# Designing a minibinder against a bacterial globin

The target is a bacterial globin, or possibly one domain of it.

Target sequence: MTLPKAQYGQGDATYQAAGKFEGILKLVVAFYGYMDTLPEAQHIRAMHPKDLELSIDKLACFLSGWMGGPRLYREKYGVIAIPSAHSHLNIGSAERDAWLMCMEKALADQDYSTDLQGYLLKQLAVPAERCRNLD

Starting binder sequence: QGMSWEELYEIIKEMDFYQMTLFIQNNEEAFEVAKEYLENVPEEELDEVEEDLREVVENRESFAEIMFAQ

A model of the two together, with the target as the first chain:
């Protein structure tokens, strides 16, 4: 039986292609592993808690819903409390690029097609750039 | 002259949650129109589409915190 390739951006197709929650968790573990070790990521790493265990679970749960899977973040952690100003976060081009570099390397570590890798990186670049508040 | 709420609703009512997530992620005007509407309508009066939209808007507003601070 051969099915048409699932179209990313519809239903839970992206979630399924990413390997469901288990696959997303592996992706996020790898992502934070790069953030923890790459020199380019030192500044964004410092913005995160010393222990990344909670960070890993939060991002994995958020990406599950973002990819069309179960909306686990809100279920487990509730509505995210956002500080009233972004002034405590200094996000320039280097921080945006470091975040995306960590994700690009983590995606390449997974058993993902190049199409899925490209799709996810492209779609994550949008919010990453939106976060930028410095040159 | 921007998009009205009525125009936005006609667009999103045919979307599933993930389509809506990407649409709101990638469309600044739609995001602002959605946010304004949701701020002015009691949560208990939202229909199913509008409830999904509220979650989508909240998720977009949270993404910086998720990416860089959680």
């Amino acid at each position: 039986m051969t099915l048409p390739k699932a179209q990313y951006g519809q239903g839970d197709a992206t979630y399924q292609a990413a390997g469901k929650f288990e696959g997303i968790l592996k992706l996020v573990v790898a992502f934070y592993g790069y953030m923890d070790t790459l020199p380019e990521a030192q500044h964004i790493r410092a913005m995160h808690p010393k222990d990344l265990e909670l960070s890993i679970d939060k991002l994995a749960c958020f990406l599950s819903g973002w990819m069309g899977g179960p909306r686990l973040y809100r279920e487990k952690y509730g509505v995210i409390a956002i500080p009233s100003a972004h002034s405590h976060l200094n996000i320039g081009s280097a921080e945006r690029d470091a975040w995306l570099m960590c994700m690009e390397k983590a995606l390449a570590d997974q058993d993902y097609s190049t199409d899925l890798q490209g799709y996810l990186l492209k779609q994550l670049a949008v919010p990453a750039e939106r976060c930028r508040n410095l040159d | 002259q921007g998009m009205s709420w009525e125009e936005l609703y006609e667009i999103i009512k045919e979307m599933d949650f993930y389509q809506m997530t990407l649409f709101i992620q990638n469309n600044e005007e739609a995001f602002e129109v959605a946010k304004e509407y949701l701020e002015n309508v009691p949560e208990e009066e939202l229909d199913e589409v509008e409830e999904d939209l509220r979650e989508v808007v909240e998720n977009r507003e949270s993404f910086a915190e998720i990416m860089f601070a959680q």

All structures and binding outcomes described here were computed by a model, and none was measured.

## The edge near target Q123 and R130

Trial 1 made the mutation E28Q in binder helix 3, where the glutamate only grazed target R130. Predicted binding was essentially unchanged, so the starting design stayed. The glutamine found no steady partner, and binder E65 lost contact with target P83. The original charge probably contributed little from that distance.

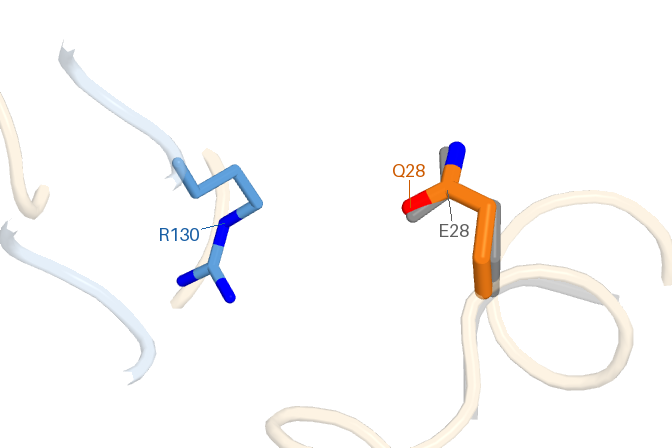
Binder mutation E28Q beside target R130, with the old side chain gray, the new one orange and the target's residues blue. The close-ups each come from a single predicted structure, whose polar contacts are dashed; the discussion ignores those that don't recur across predictions.

Trial 2 introduced N26H in helix 2, replacing an asparagine hydrogen-bonded to target Q123. The calculation had no clear preference, and the mutation was dropped. Histidine kept the bond and reached target V126, but binder Q25 lost contacts with target Q123 and V126, so gains and losses may have cancelled.

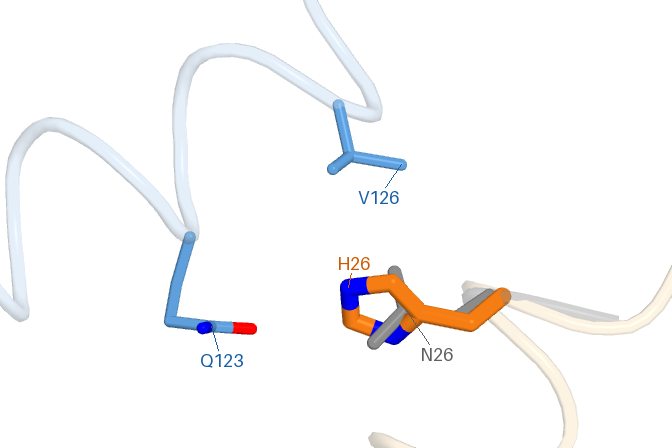
Binder mutation N26H with target Q123 and V126.

## Helices 2 and 4 against the target's aromatic residues

Trial 3 combined S62F and A69S in helix 4. The serine had rested on target I80, while the alanine skimmed target M47, H48, P49 and L89. The pair was predicted to improve binding and gave the best design so far. The new phenylalanine lay against target F62, Y73 and I80, whereas binder S69 stayed peripheral. Added nonpolar packing was a plausible cause, although neither mutation was tested alone.

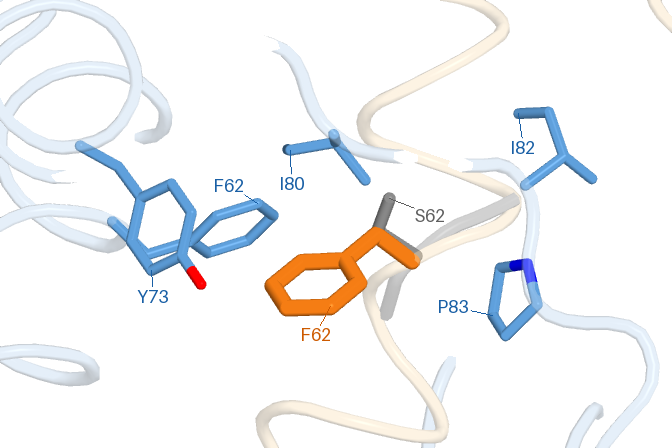
Binder mutation S62F among target F62, Y73 and I80.

Trial 4 paired N26T, at the hydrogen bond to target Q123, with M67R in helix 4. The methionine had nestled against target W99, P127 and A128, its backbone hydrogen-bonded to target H48 and W99. By the model, this variant was far less likely to bind, and it was discarded. It could not be placed reliably on the target, leaving no contacts to interpret, but a charge in that nonpolar pocket was a likely liability.

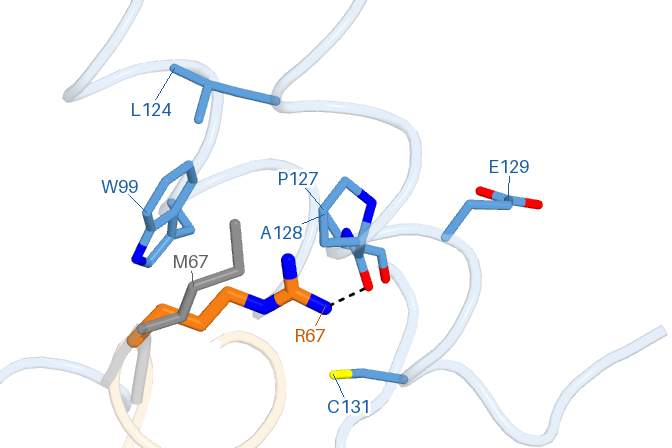
Binder mutation M67R with target W99, P127 and A128.

Trial 5 made Q25N in helix 2 and E55Y in helix 4. The glutamine had hydrogen-bonded to target W66 and Q123 and touched target V126 and P127; the glutamate had formed a salt bridge with target R71. The calculation strongly disfavored the pair. Binder N25 retained only its backbone bond to target R130, and the tyrosine lay against target R71 and R74 without pairing charges. Asparagine was probably too short to reach the old partners, though the lost salt bridge may also have mattered.

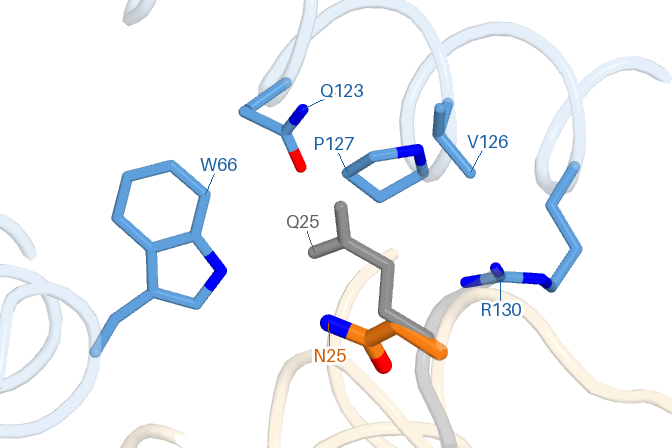
Binder mutation Q25N near target W66, Q123, V126, P127 and R130.

Trial 6 joined N26Y, again at the bond to target Q123, with N59V, where helix 4 met target F62. These mutations were expected to reduce affinity sharply. Both new residues kept their partners, and the tyrosine added packing against target Q123 and V126, but binder Q25 lost contacts with target Q123 and P127. Since N26H had also disturbed that glutamine without penalty, the contacts did not fully explain the drop.

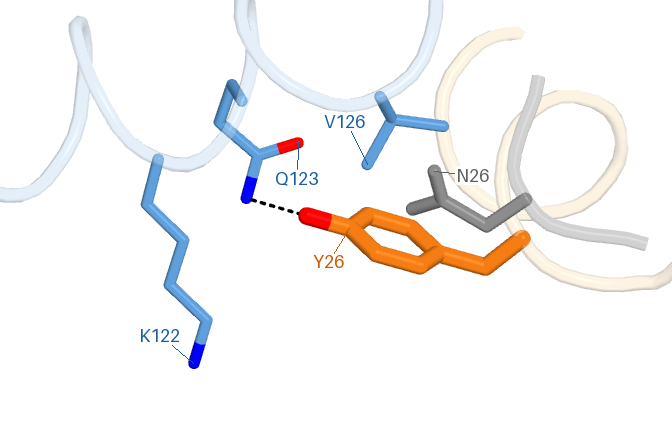
Binder mutation N26Y beside target K122, Q123 and V126.

Trial 7 tested F17Y, where helix 2 leaned on target R71, and M67L, in the pocket of target W99, P127 and A128. The pair was predicted to weaken binding greatly. Tyrosine preserved the old contact, but leucine lost target A128 and the backbone bond to target H48. Its branched side chain may have fitted the pocket less well than flexible methionine.

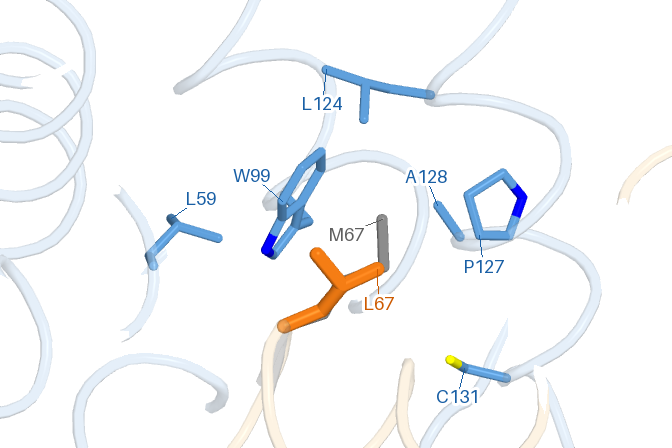
Binder mutation M67L among target W99, P127 and A128.

Trial 8 made E28D, at the marginal contact with target R130, and F62G, removing the binder ring that lay on target F62, Y73 and I80. The calculation favored this variant, which became the best design so far. Aspartate formed a salt bridge with target R130. Glycine scarcely met the target, but binder E58 gained target V79, and binder E65 gained target I82 and a hydrogen bond to target H88. The salt bridge, a closer seating of helix 4, or both may have outweighed the ring's packing.

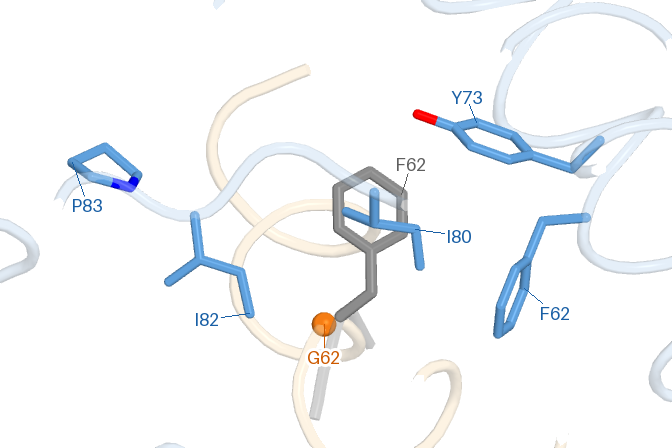
Binder mutation F62G with target F62, Y73, I80 and I82.

## The two ends of helix 4

Trial 9 combined L22P in helix 2 with F68S near the end of helix 4. The leucine had brushed target G9, Y119 and Q123, while the phenylalanine sat among target I44, M47, I91, E95, W99 and C131. Together they were predicted to impair binding severely. Serine touched only target M47, and proline had no lasting contact. An emptied hydrophobic pocket and a helix strained by proline were both credible causes.

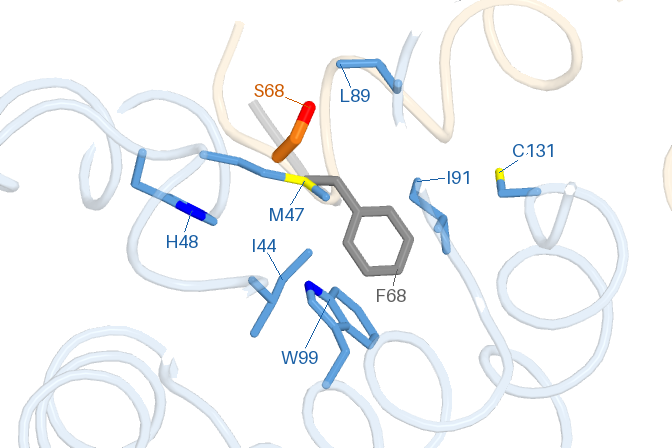
Binder mutation F68S among target I44, M47, I91, W99 and C131.

Trial 10 made D52E and E58G earlier in helix 4. The aspartate had paired with target R71; the glutamate had paired with target R74 and touched target V79. The model rated the variant less likely to bind. Binder E52 kept its salt bridge, but glycine merely grazed target I80. Because binder E55 took over the pairing with target R74, lost packing or a more flexible helix seemed the likelier cost.

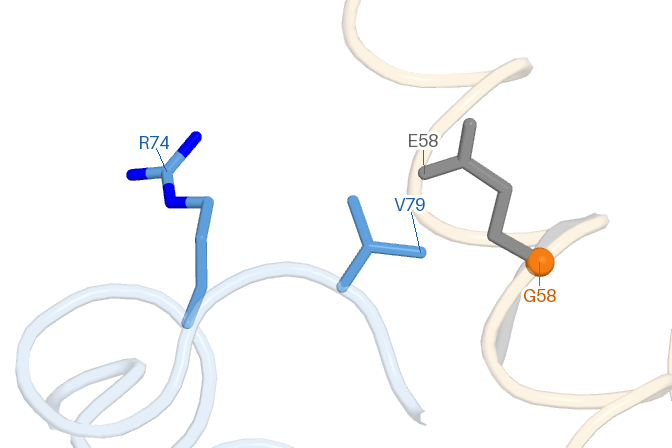
Binder mutation E58G beside target R74 and V79.

## The start of helix 2 and the binder's C-terminal region

Trial 11 made the single mutation Y18N in helix 2. The tyrosine had covered target G9, Q10, T14, W66, M67 and G68, with hydrogen bonds to target T14 and Y119. The mutation was expected to enhance affinity and was carried forward. Asparagine still touched target G9, M67 and G68 and bonded to the backbone of target W66. Binder Q19 now reached target Q10, and binder L22 reached target W66 and Q123, suggesting that a compact polar residue let its neighbors settle closer.

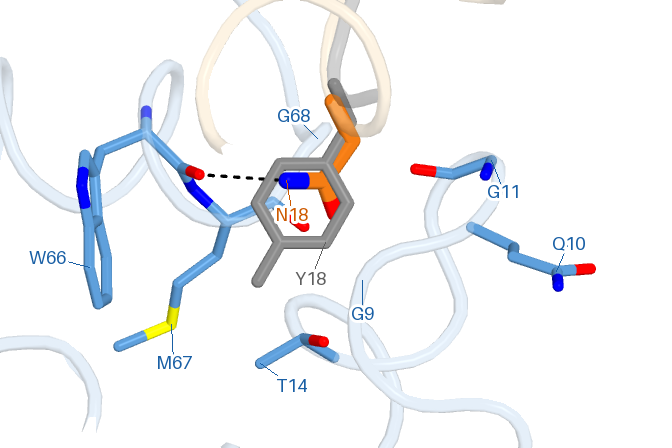
Binder mutation Y18N near target G9, T14, W66, M67 and G68.

Trial 12 introduced E65I and Q70M. The glutamate had touched target I82 and P83 and bonded to target H88; the terminal glutamine had bonded to target K58 and Y73. Predicted affinity hardly moved, and neither mutation was kept. Isoleucine met target I80, and methionine lay along target K58, Y73 and I80, so nonpolar packing perhaps compensated for the lost hydrogen bonds.

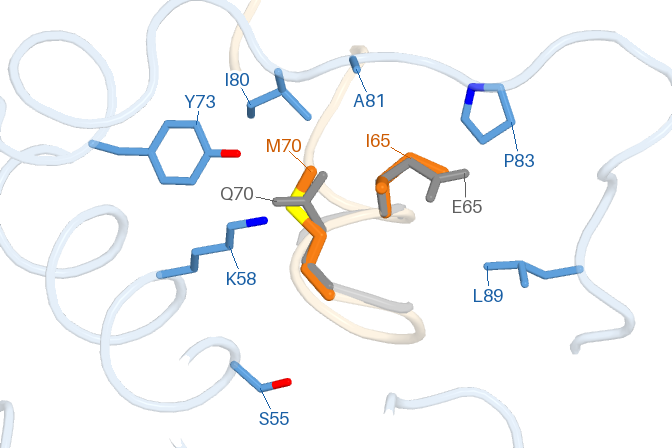
Binder mutations Q70M and E65I with target S55, K58, Y73, I80 and P83.

Trial 13 paired N18I, at the bond to the target W66 backbone, with F63L, where a helix 4 ring contacted target F62, W66 and P127. The calculation disfavored the pair. Isoleucine touched more of the target's loop, including Q10 and G11, but lost the hydrogen bond, while leucine no longer reached target W66. Either loss could have been responsible.

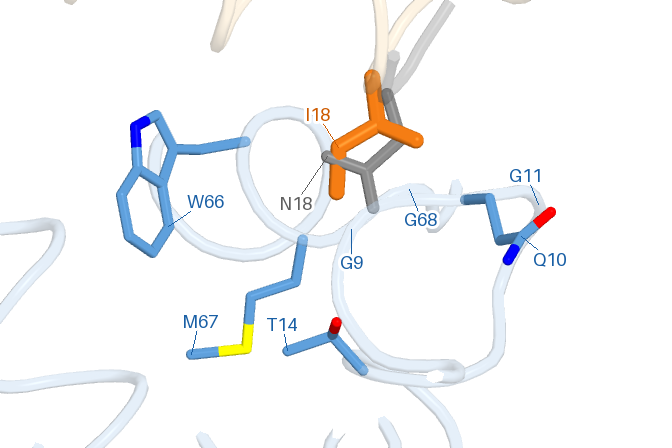
Binder mutation N18I beside target G9, Q10, G11 and W66.

Trial 14 made E58F, at the contact with target R74 and V79, and F68L, in the pocket lined by target I44, M47, I91 and W99. By the model, binding was about as likely as before, and the best design so far stood. Phenylalanine rested on target V79 and I82, binder E55 again paired with target R74, and leucine retained only target I91. New packing may have offset a less completely filled pocket.

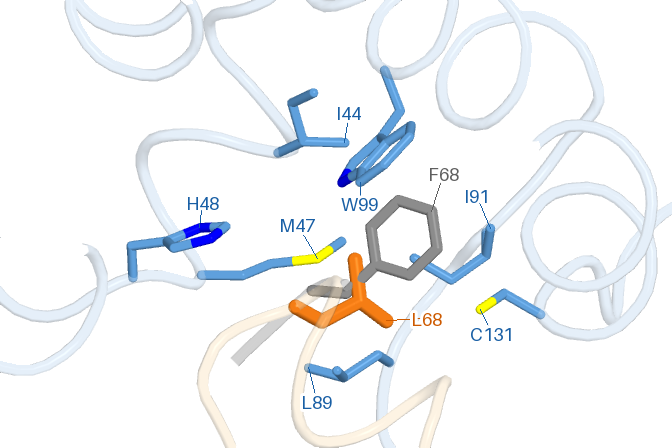
Binder mutation F68L among target I44, M47, I91 and W99.

## Around target W66, W99 and P127

Trial 15 combined N18L, replacing the asparagine bonded to target W66, with M67I, in the pocket of target W99, P127 and A128. The pair was expected to reduce affinity substantially. Leucine packed without the hydrogen bond, and isoleucine held on to target W99 alone. Both echoed earlier trials, suggesting that branched aliphatic residues suited neither site, though their effects could not be separated.

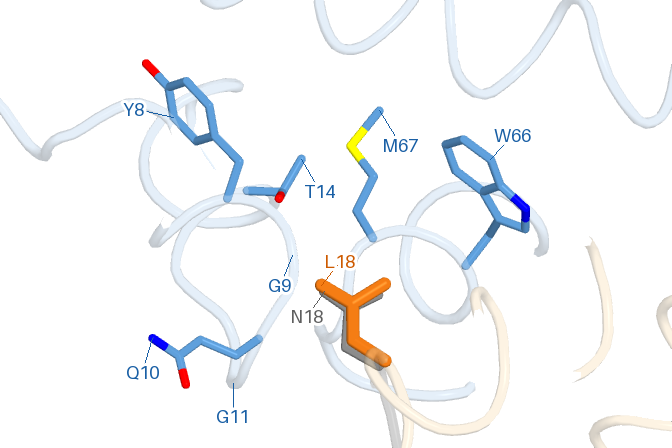
Binder mutation N18L near target G9, Q10, W66 and M67.

Trial 16 tested M67F in the same pocket with R60V, which removed a helix 4 arginine lying against the like-charged target R130. The calculation was indifferent, so the pair was not retained. Valine still touched target R130, and phenylalanine reproduced the methionine's contacts. The pocket apparently accepted a flat ring, although relief of charge repulsion could have hidden a cost.

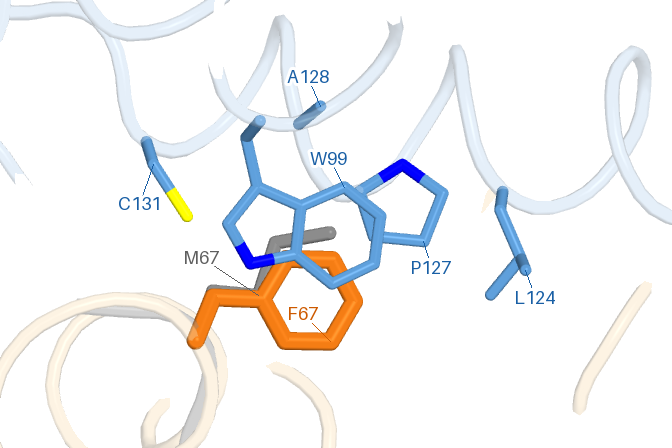
Binder mutation M67F with target W99, P127 and A128.

Trial 17 made Q25Y, at the hydrogen bonds to target W66 and Q123, and I66W, where helix 4 met target F62, Y73 and I80. The mutations were predicted to weaken binding markedly. The binder shifted on the target, leaving tyrosine in contact only with target R130, while tryptophan kept the old partners and added target I82. The larger rings probably could not both fit the original arrangement.

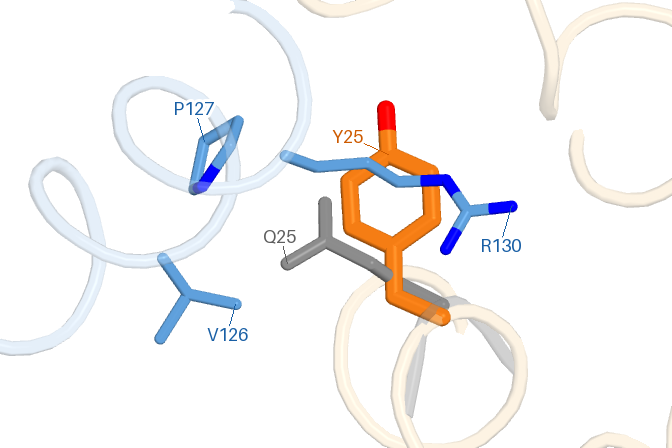
Binder mutation Q25Y near target V126, P127 and R130, with the old binder laid onto the new pose.

## The whole interface

The best design overall came from trial 11. It carried Y18N, E28D, S62G and A69S relative to the start and was, by the model, far more likely to bind, with a confidently predicted interface.

Final binder sequence: QGMSWEELYEIIKEMDFNQMTLFIQNNDEAFEVAKEYLENVPEEELDEVEEDLREVVENREGFAEIMFSQ

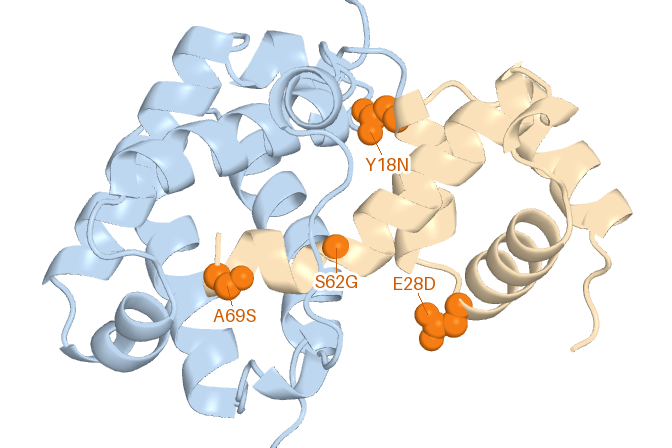
The final complex, with the target pale blue, the binder pale orange and side chains that differ from the start as orange spheres.

The predictions favored a nonpolar face on binder helix 4, built from F63, I66, M67 and F68. Position 67 appeared to need methionine or phenylalanine to reach from target W99 to A128, and position 68 a sizeable hydrophobic side chain. On helix 2, they favored polar residues of the right length: N18 bonding to the target W66 backbone, and Q25 reaching target W66 and Q123. Acidic binder residues at 28, 52, 55 and 58 complemented target R130, R71 and R74, although a variant with phenylalanine at 58 was tolerated. Binder position 62 did not require a large side chain, at least alongside D28.

The disfavored binders carried arginine, leucine or isoleucine at 67, aliphatic residues at 18, replacements for Q25, or the pairs L22P with F68S, D52E with E58G, and N26Y with N59V. All came from double mutations, so the predictions argued more firmly against those combinations than against any single residue.